Mutating a nanobody against a bacterial xanthine phosphoribosyltransferase

The target, xanthine phosphoribosyltransferase from a Methylocystaceae bacterium: MKYEMISWARFHQDCRLLAEKLNSLGSFSTLIAVTRGGLAPAAILARELDIRIVETIGIKSYEQETQRGAASVIKGLSGAIATRPVEEILVIDDLADTGTTAQALRRILPGATFVAPYVKPQGACFIDHFIAQFPQDVWIYFPWDTDQDSLYRAPLARKEGAGV

The starting nanobody (VHH): QVQLQESGGGLVQPGGSLRLSCAASGDTSNIYSVGWYRQAPGHQRELVAVKYSNGLTTYTESVKGRFTISRDNARKMVYLQMNSLKPEDTAVYYCNAVVVTTSGGYLDYNFYWGQGTQVTVSS

Structure prediction before any mutation:
């Protein structure tokens, strides 16, 4: 019911603020983007922090009550990650809602720095640095999911489920 | 594929102790880490303790100094010694293992879960 729309301009500005904060904290040699939402902020952070080693990881979370908070990796990391100092690894997502993804990734990369431009209360404790916090019951529309005339535009490749 | 079975849960008074056990079976050769999670009613499953194959151990702050994770690789057992138990520790406790496999030059991290064991701390 409640909504927050994030424009490209705001998103870009917030990610630059996040990069500025991170730059003051030290050097990062590797950036891991949580797919898919982490791809956009990763592009900005990698540029601003001058990080050339960028990887992706895909996480699936479970929604059933008895498994809520559990997760699985659906796209792993390159073997080279094992040779990198974990304290120089930065993990970026667009939003930490429940924190399920961040909690699972902290299991894989203990000691890495976890960041997102935006958090909600349930996810905030799993994120080391963020720019804005939204209420838990607010749906966030990112600029890649929206249209000028609508809150949400479905992916072009998604077929309608009519007439099954 | 890894199967995990917990045991040792039960009812205990505040200040008491319990030792949870987790038996691992199946293909355990590439275990990256083992751990314990817990889930109280109405809450998400949360991480409690992890032991990595390199020897590193980590604990959530609320159990640090009270809980100890250990592993017997020869017996394929994972343990959680829980001391000075508090009512806030009441939850279903889940054993977990993360197995790393290599596919196409990538490290795939597979999470395996047990069925859970109830721990109740109550007068």
């Amino acid at each position: 019911m409640k909504y927050e729309m994030i424009s490209w301009a705001r998103f870009h500005q917030d990610c630059r603020l996040l990069a500025e904060k991170l730059n003051s904290l030290g050097s990062f040699s590797t950036l891991i983007a949580v797919t898919r939402g982490g791809l956009a902020p990763a592009a900005i952070l990698a540029r601003e922090l001058d990080i050339r080693i960028v990887e992706t990881i895909g996480i699936k979370s479970y929604e059933q009550e008895t498994q809520r908070g559990a997760a699985s990796v659906i796209k792993g990391l390159s073997g080279a990650i094992a040779t990198r100092p974990v304290e120089e690894i930065l993990v970026i997502d667009d939003l930490a809602d429940t924190g399920t993804t961040a909690q699972a990734l902290r299991r894989i990369l203990p000691g890495a720095t976890f960041v997102a431009p935006y958090v909600k209360p349930q996810g905030a404790c799993f994120i080391d640095h963020f720019i804005a916090q939204f209420p838990q019951d607010v749906w966030i529309y990112f600029p890649w999911d929206t249209d000028q005339d609508s809150l949400y535009r479905a992916p072009l490749a998604r077929k309608e489920g009519a007439g099954v | 594929q890894v199967q995990l079975q917990e045991s040792g849960g039960g009812l205990v008074q505040p200040g008491g102790s319990l030792r949870l056990s987790c038996a691992a079976s199946g293909d355990t050769s590439n275990i990256y880490s083992v751990g314990w999670y817990r889930q109280a009613p109405g809450h998400q499953r949360e991480l409690v303790a992890v032991k990595y194959s390199n020897g590193l151990t980590t604990y959530t702050e609320s159990v640090k100094g009270r809980f100890t994770i250990s592993r017997d690789n020869a017996r394929k057992m994972v343990y959680l010694q829980m001391n000075s138990l508090k009512p806030e520790d009441t939850a279903v406790y889940y054993c977990n293992a993360v197995v790393v496999t290599t596919s196409g030059g990538y490290l795939d991290y597979n999470f395996y879960w047990g069925q859970g064991t109830q721990v109740t701390v109550s007068s």

The site combined a target stretch from about E65 to G79, which includes a strand and the loop after it, with the helix carrying target A104, R107 and I108, followed by P110. The nanobody's CDR3 lay along the strand and loop and reached onto the helix, while side chains from all three CDRs and the framework surrounded target R107.

All structures and binding effects described here were computed, not measured. Numbering runs sequentially along each chain and follows no antibody scheme. Residues belong to the nanobody unless marked as the target's, and each variant was made from and compared with the working design, meaning the best one so far.

The first variant, F111→V, came out far behind the starting design in the prediction. F111 in CDR3 had rested against target A104, R107 and I108, and with valine the nanobody could no longer be placed reliably. Valine is hydrophobic too, so the likely problem was that it lacks the reach and flat surface to cover this face of the helix.

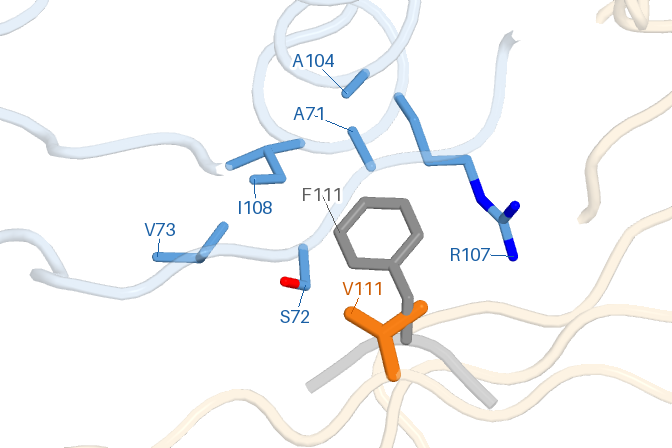
F111→V overlaid on the earlier pose, with the old side chain in gray, the new one in orange, and target residues including A104, R107 and I108 in blue. Here and below, any dashes link polar atoms that lie close in one sampled model; the text follows the consensus of the predictions, so the two can differ.

Y32→F with Y109→L was predicted to bind much more weakly. Y32 in CDR1 had touched target I108 and hydrogen-bonded to its backbone, while Y109 in CDR3 lay against target V73 and I108. Phenylalanine has no hydroxyl to offer and leucine has no ring. Either loss could have mattered, and no trustworthy complex emerged to help tell them apart.

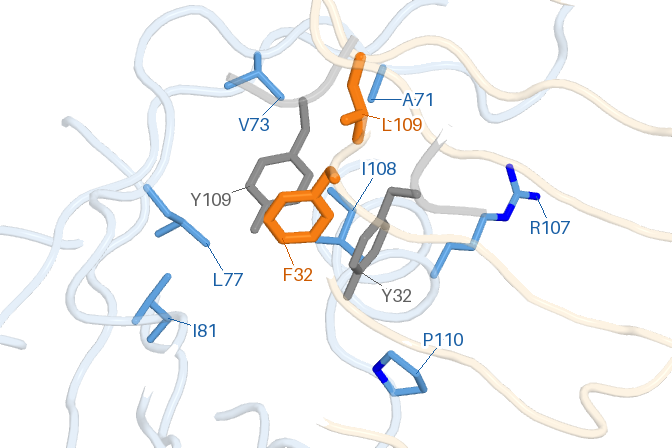
Y32→F and Y109→L near target V73, L77 and I108.

With Y106→F and L107→K, predicted affinity fell sharply. Y106 had leaned on target L77, and L107 had made a main-chain hydrogen bond with that residue while touching target G79. Lysine could in principle keep the bond, so its charge or the missing tyrosine hydroxyl may have unsettled this part of CDR3, but the variant's placement was too uncertain to say.

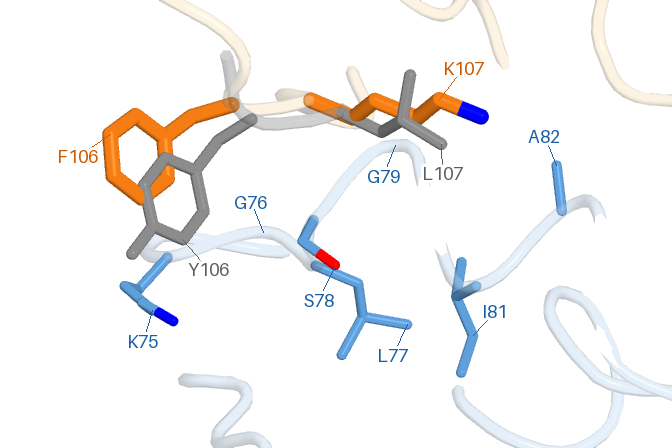
Y106→F and L107→K overlaid on the earlier pose, beside target K75 through G79.

G35→A together with N110→T came out ahead in the prediction and became the working design. Position 35 in CDR1 only grazed target R107 before and after, and position 110 in CDR3 had no lasting target contact in either form. The contacts did not explain the gain. Alanine restricts the backbone more than glycine and threonine suits extended strands, so an effect on the nanobody's own shape is plausible.

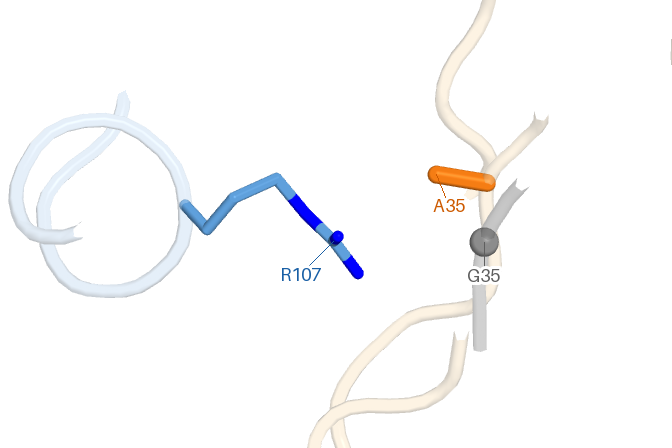
G35→A beside target R107.

For S33→W with N96→Y, computed binding went down steeply. Both original residues had hydrogen-bonded to target R107, from CDR1 and CDR3 respectively, and the variant had no well-defined binding mode. Large rings in place of small polar groups probably crowded the space that held the arginine, though neither was tested alone.

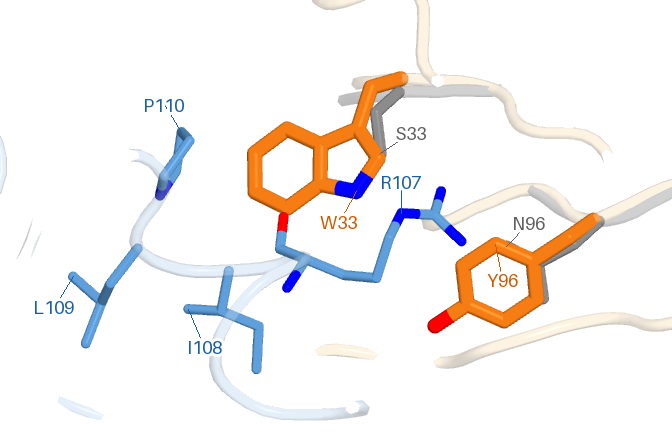
S33→W and N96→Y overlaid on the earlier pose, with target R107 through P110.

G105→R plus F111→L was predicted to be strongly deleterious. G105 in CDR3 had shared a backbone hydrogen bond with target G79, and F111 had covered the target helix. The new contacts could not be modelled with confidence. The result fitted the earlier suggestion that position 111 needs its ring, but arginine at 105 could also have contributed.

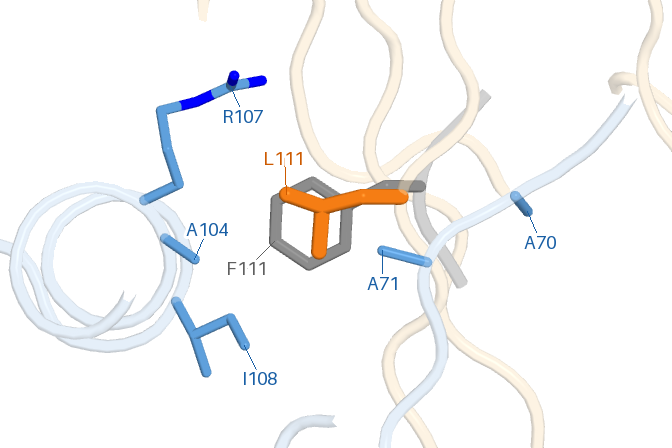
F111→L among target A71, A104, R107 and I108.

The single mutation Y52→W was predicted to bind more tightly and was carried forward. In CDR2, tyrosine had lain against target R107 and P110 and hydrogen-bonded to the backbone of target R106. Tryptophan kept both packing partners and bonded to the backbone of target R107 instead. An indole seems well suited to the end of a helix like this one, offering a broad face to the proline and an NH to an exposed carbonyl.

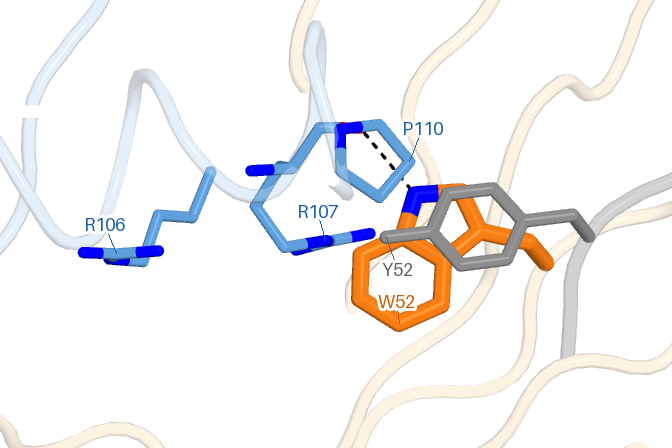
Y52→W with target R106, R107 and P110.

W52→Y combined with Y109→F came out behind in the prediction. The hydrogen bond from position 52 moved back to target R106, while F109 kept the tyrosine's contacts with target V73 and I108. Giving up tryptophan could account for the decline by itself, so this said little against phenylalanine at 109.

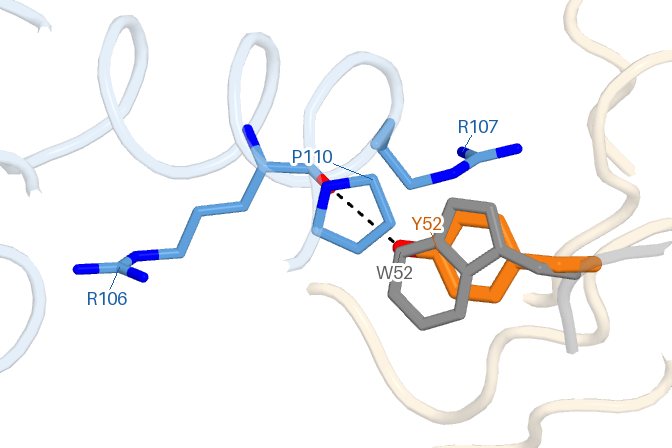
W52→Y with target R106, R107 and P110.

S33→G was predicted to be about neutral, and the working design kept serine. Glycine lost the side-chain hydrogen bond to target R107 but retained the one made by its backbone. The serine hydroxyl was apparently dispensable, perhaps because the arginine had other polar partners.

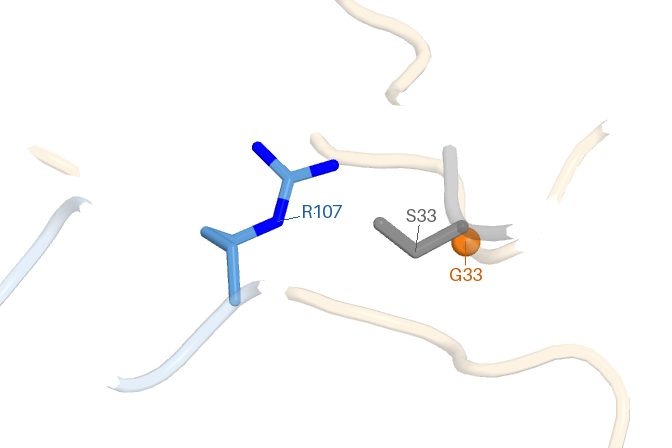
S33→G next to target R107.

With V50→N and Y109→K, predicted affinity fell a long way. V50 in CDR2 had pressed against target R107, and Y109 against target V73 and I108. No dependable arrangement was found for the variant. Both mutations put more polar groups at packing positions, and burying a lysine against valine and isoleucine would be expected to be costly.

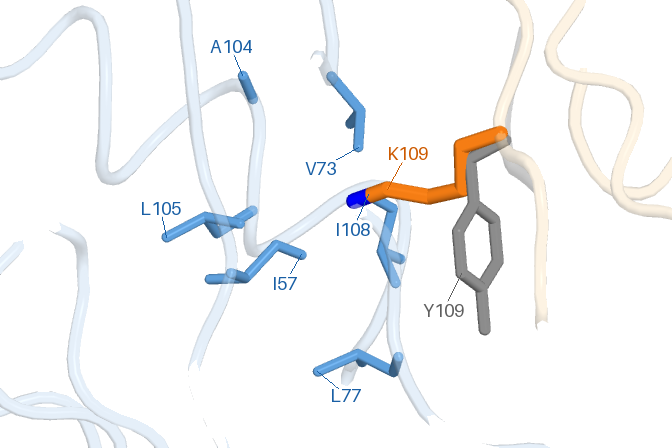
Y109→K overlaid on the earlier pose, near target V73, L77 and I108.

Y106→R with Y109→L also came out far behind in the prediction. In the working design, Y106 lay along target K75, G76 and L77 and hydrogen-bonded to the backbone of target G76. Replacing both rings left the binding mode unresolved, possibly because neither newcomer could supply the same flat surface. Leucine at 109 had now appeared in two poor variants, though each time with a companion mutation.

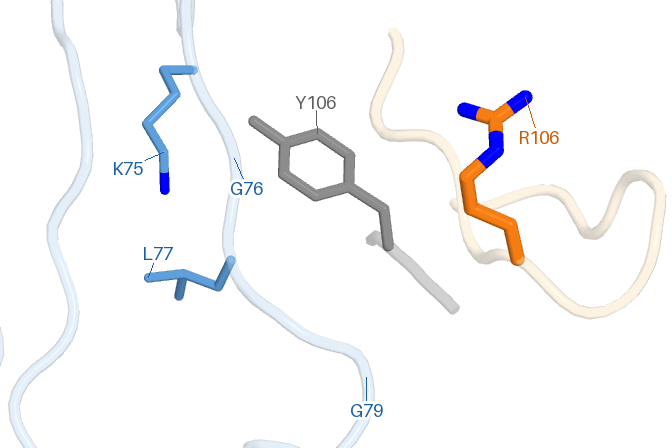
Y106→R overlaid on the earlier pose, alongside target K75, G76 and L77.

The variant carrying G105→E and F111→T was predicted to bind far more weakly. It had no reliable structure to show what became of the backbone bond between G105 and target G79, or of the packing of F111 against target A104 and R107. Small, polar threonine was probably a poor substitute for the ring, although a cost from the glutamate could not be excluded.

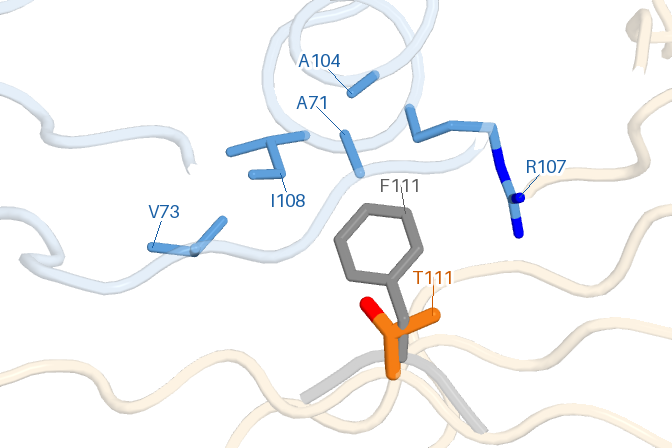
F111→T overlaid on the earlier pose, near target A104, R107 and I108.

V34→M left computed binding essentially unchanged and was not kept. Valine and methionine alike made only glancing contact with target R107, so this CDR1 side chain probably had little part in recognition.

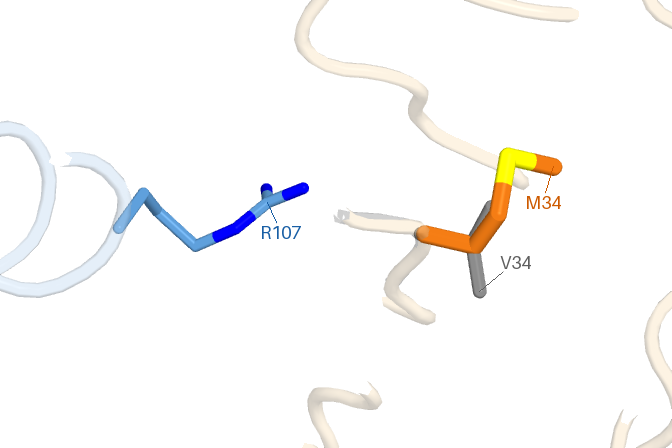
V34→M near target R107.

Y32→S with S33→T was predicted to be deleterious. Threonine preserved both hydrogen bonds to target R107, but serine at 32 lost the tyrosine's packing and hydrogen bond with target I108. W52 also lost its bond to the backbone of target R107, while Y109 picked up contact with target L77. The shortened side chain at 32 was the likelier cause.

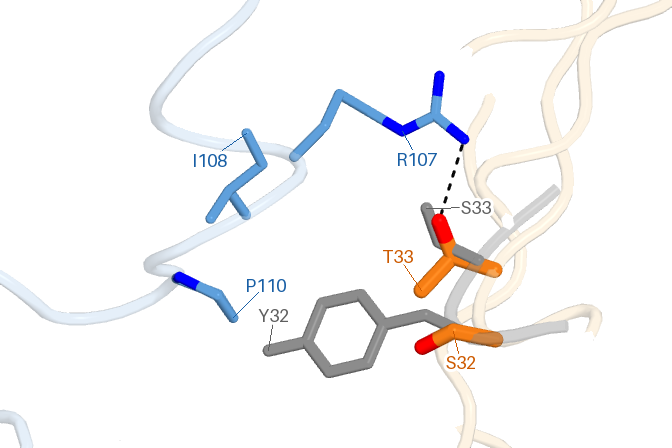
Y32→S and S33→T with target R107, I108 and P110.

After L107→F and Y109→M, computed binding went down by a large margin. L107 had sat against target S78 and G79 while bonding to the main chain of target L77, and Y109 had bridged target V73 and I108. The variant's position on the target was uncertain. Extra bulk at 107 may have interfered, but this was also another poor result without a ring at 109.

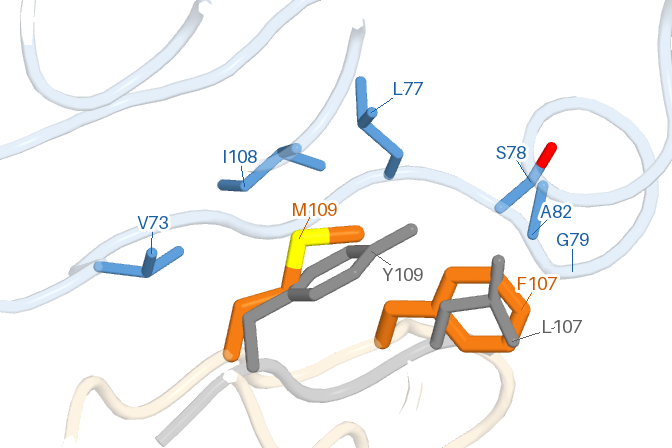
L107→F and Y109→M among target V73, L77, S78, G79 and I108.

With G105→Y and D108→Y, predicted affinity rose, giving a new working design. Position 105 kept its backbone bond to target G79 and added nothing else. D108 in CDR3 had made no consistent contact, whereas tyrosine there lay across target V73, K75 and G76. F111 also reached target A71, while framework Q39 lost its hydrogen bond to target E65 and Q44 left target R68 and G69. The new packing pointed to Y108 as the source of the gain, though it was not tested alone.

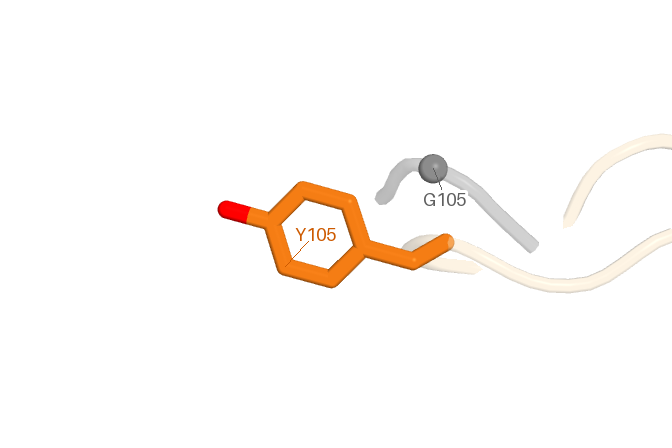
G105→Y, with no target residue near enough to be drawn.

Y106→E alone was predicted to be strongly deleterious. Tyrosine had covered target K75, G76, L77 and S78, and glutamate touched only target L77. Y108 lost contact with target V73 as well, and new contacts from Y109 to target V73 and F111 to target I108 did not compensate. Even with a target lysine close by, this loop appeared to favor a broad ring over a negative charge.

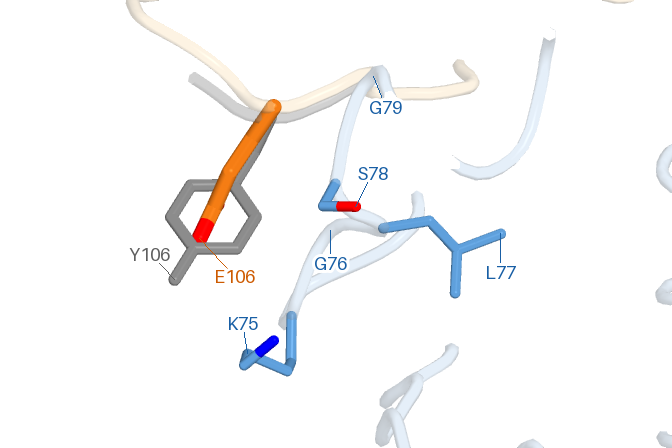
Y106→E beside target K75 through G79.

N96→D with Y105→G came out ahead in the prediction, and both mutations were kept. The hydrogen bond from position 96 to target R107 became a salt bridge, and the restored glycine still bonded to the backbone of target G79. Y108 extended onto target I74, Y109 gained packing and a main-chain bond with target V73, and L107 no longer touched target G79. Aspartate, which offers the arginine a countercharge at nearly the size of asparagine, was the more probable contributor, but removing the tyrosine may also have helped CDR3 settle.

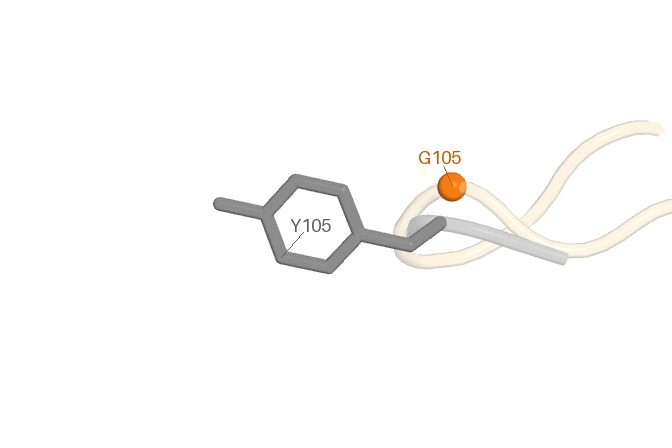
Y105→G, with no target residue within drawing distance.

That variant was the best overall, far ahead of the start in the prediction and with a confidently modelled interface. It carried G35→A, Y52→W, N96→D, D108→Y and N110→T.

Its sequence: QVQLQESGGGLVQPGGSLRLSCAASGDTSNIYSVAWYRQAPGHQRELVAVKWSNGLTTYTESVKGRFTISRDNARKMVYLQMNSLKPEDTAVYYCDAVVVTTSGGYLYYTFYWGQGTQVTVSS

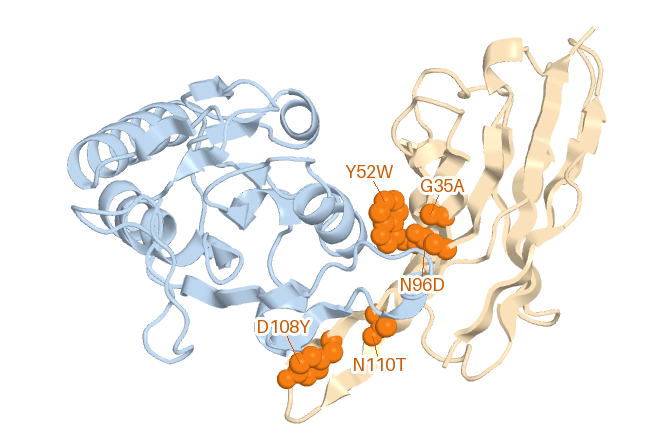
The final complex, with the target in pale blue, the nanobody in pale orange, and side chains that differ from the start as orange spheres.

On the helix, the predictions favored a binder that encloses target R107, with a small acidic residue at 96, hydrogen bonds from Y37 and position 33, and nonpolar packing from V50 and V98. Tryptophan was preferred to tyrosine at 52, against target R107 and P110. Phenylalanine at 111 and tyrosine at 32 covered the neighboring helix surface, and every variant that replaced either fell behind.

Along target V73 to G79, the predictions favored a CDR3 that pairs backbone to backbone and presents aromatic side chains, with tyrosines at 106, 108 and 109, although the evidence at 108 and 109 came from paired mutations. They argued against smaller or charged replacements for the rings at 106, 109 and 111, and against filling 33 and 96 together with bulky residues. The serine hydroxyl at 33 and the choice of valine or methionine at 34 made little predicted difference.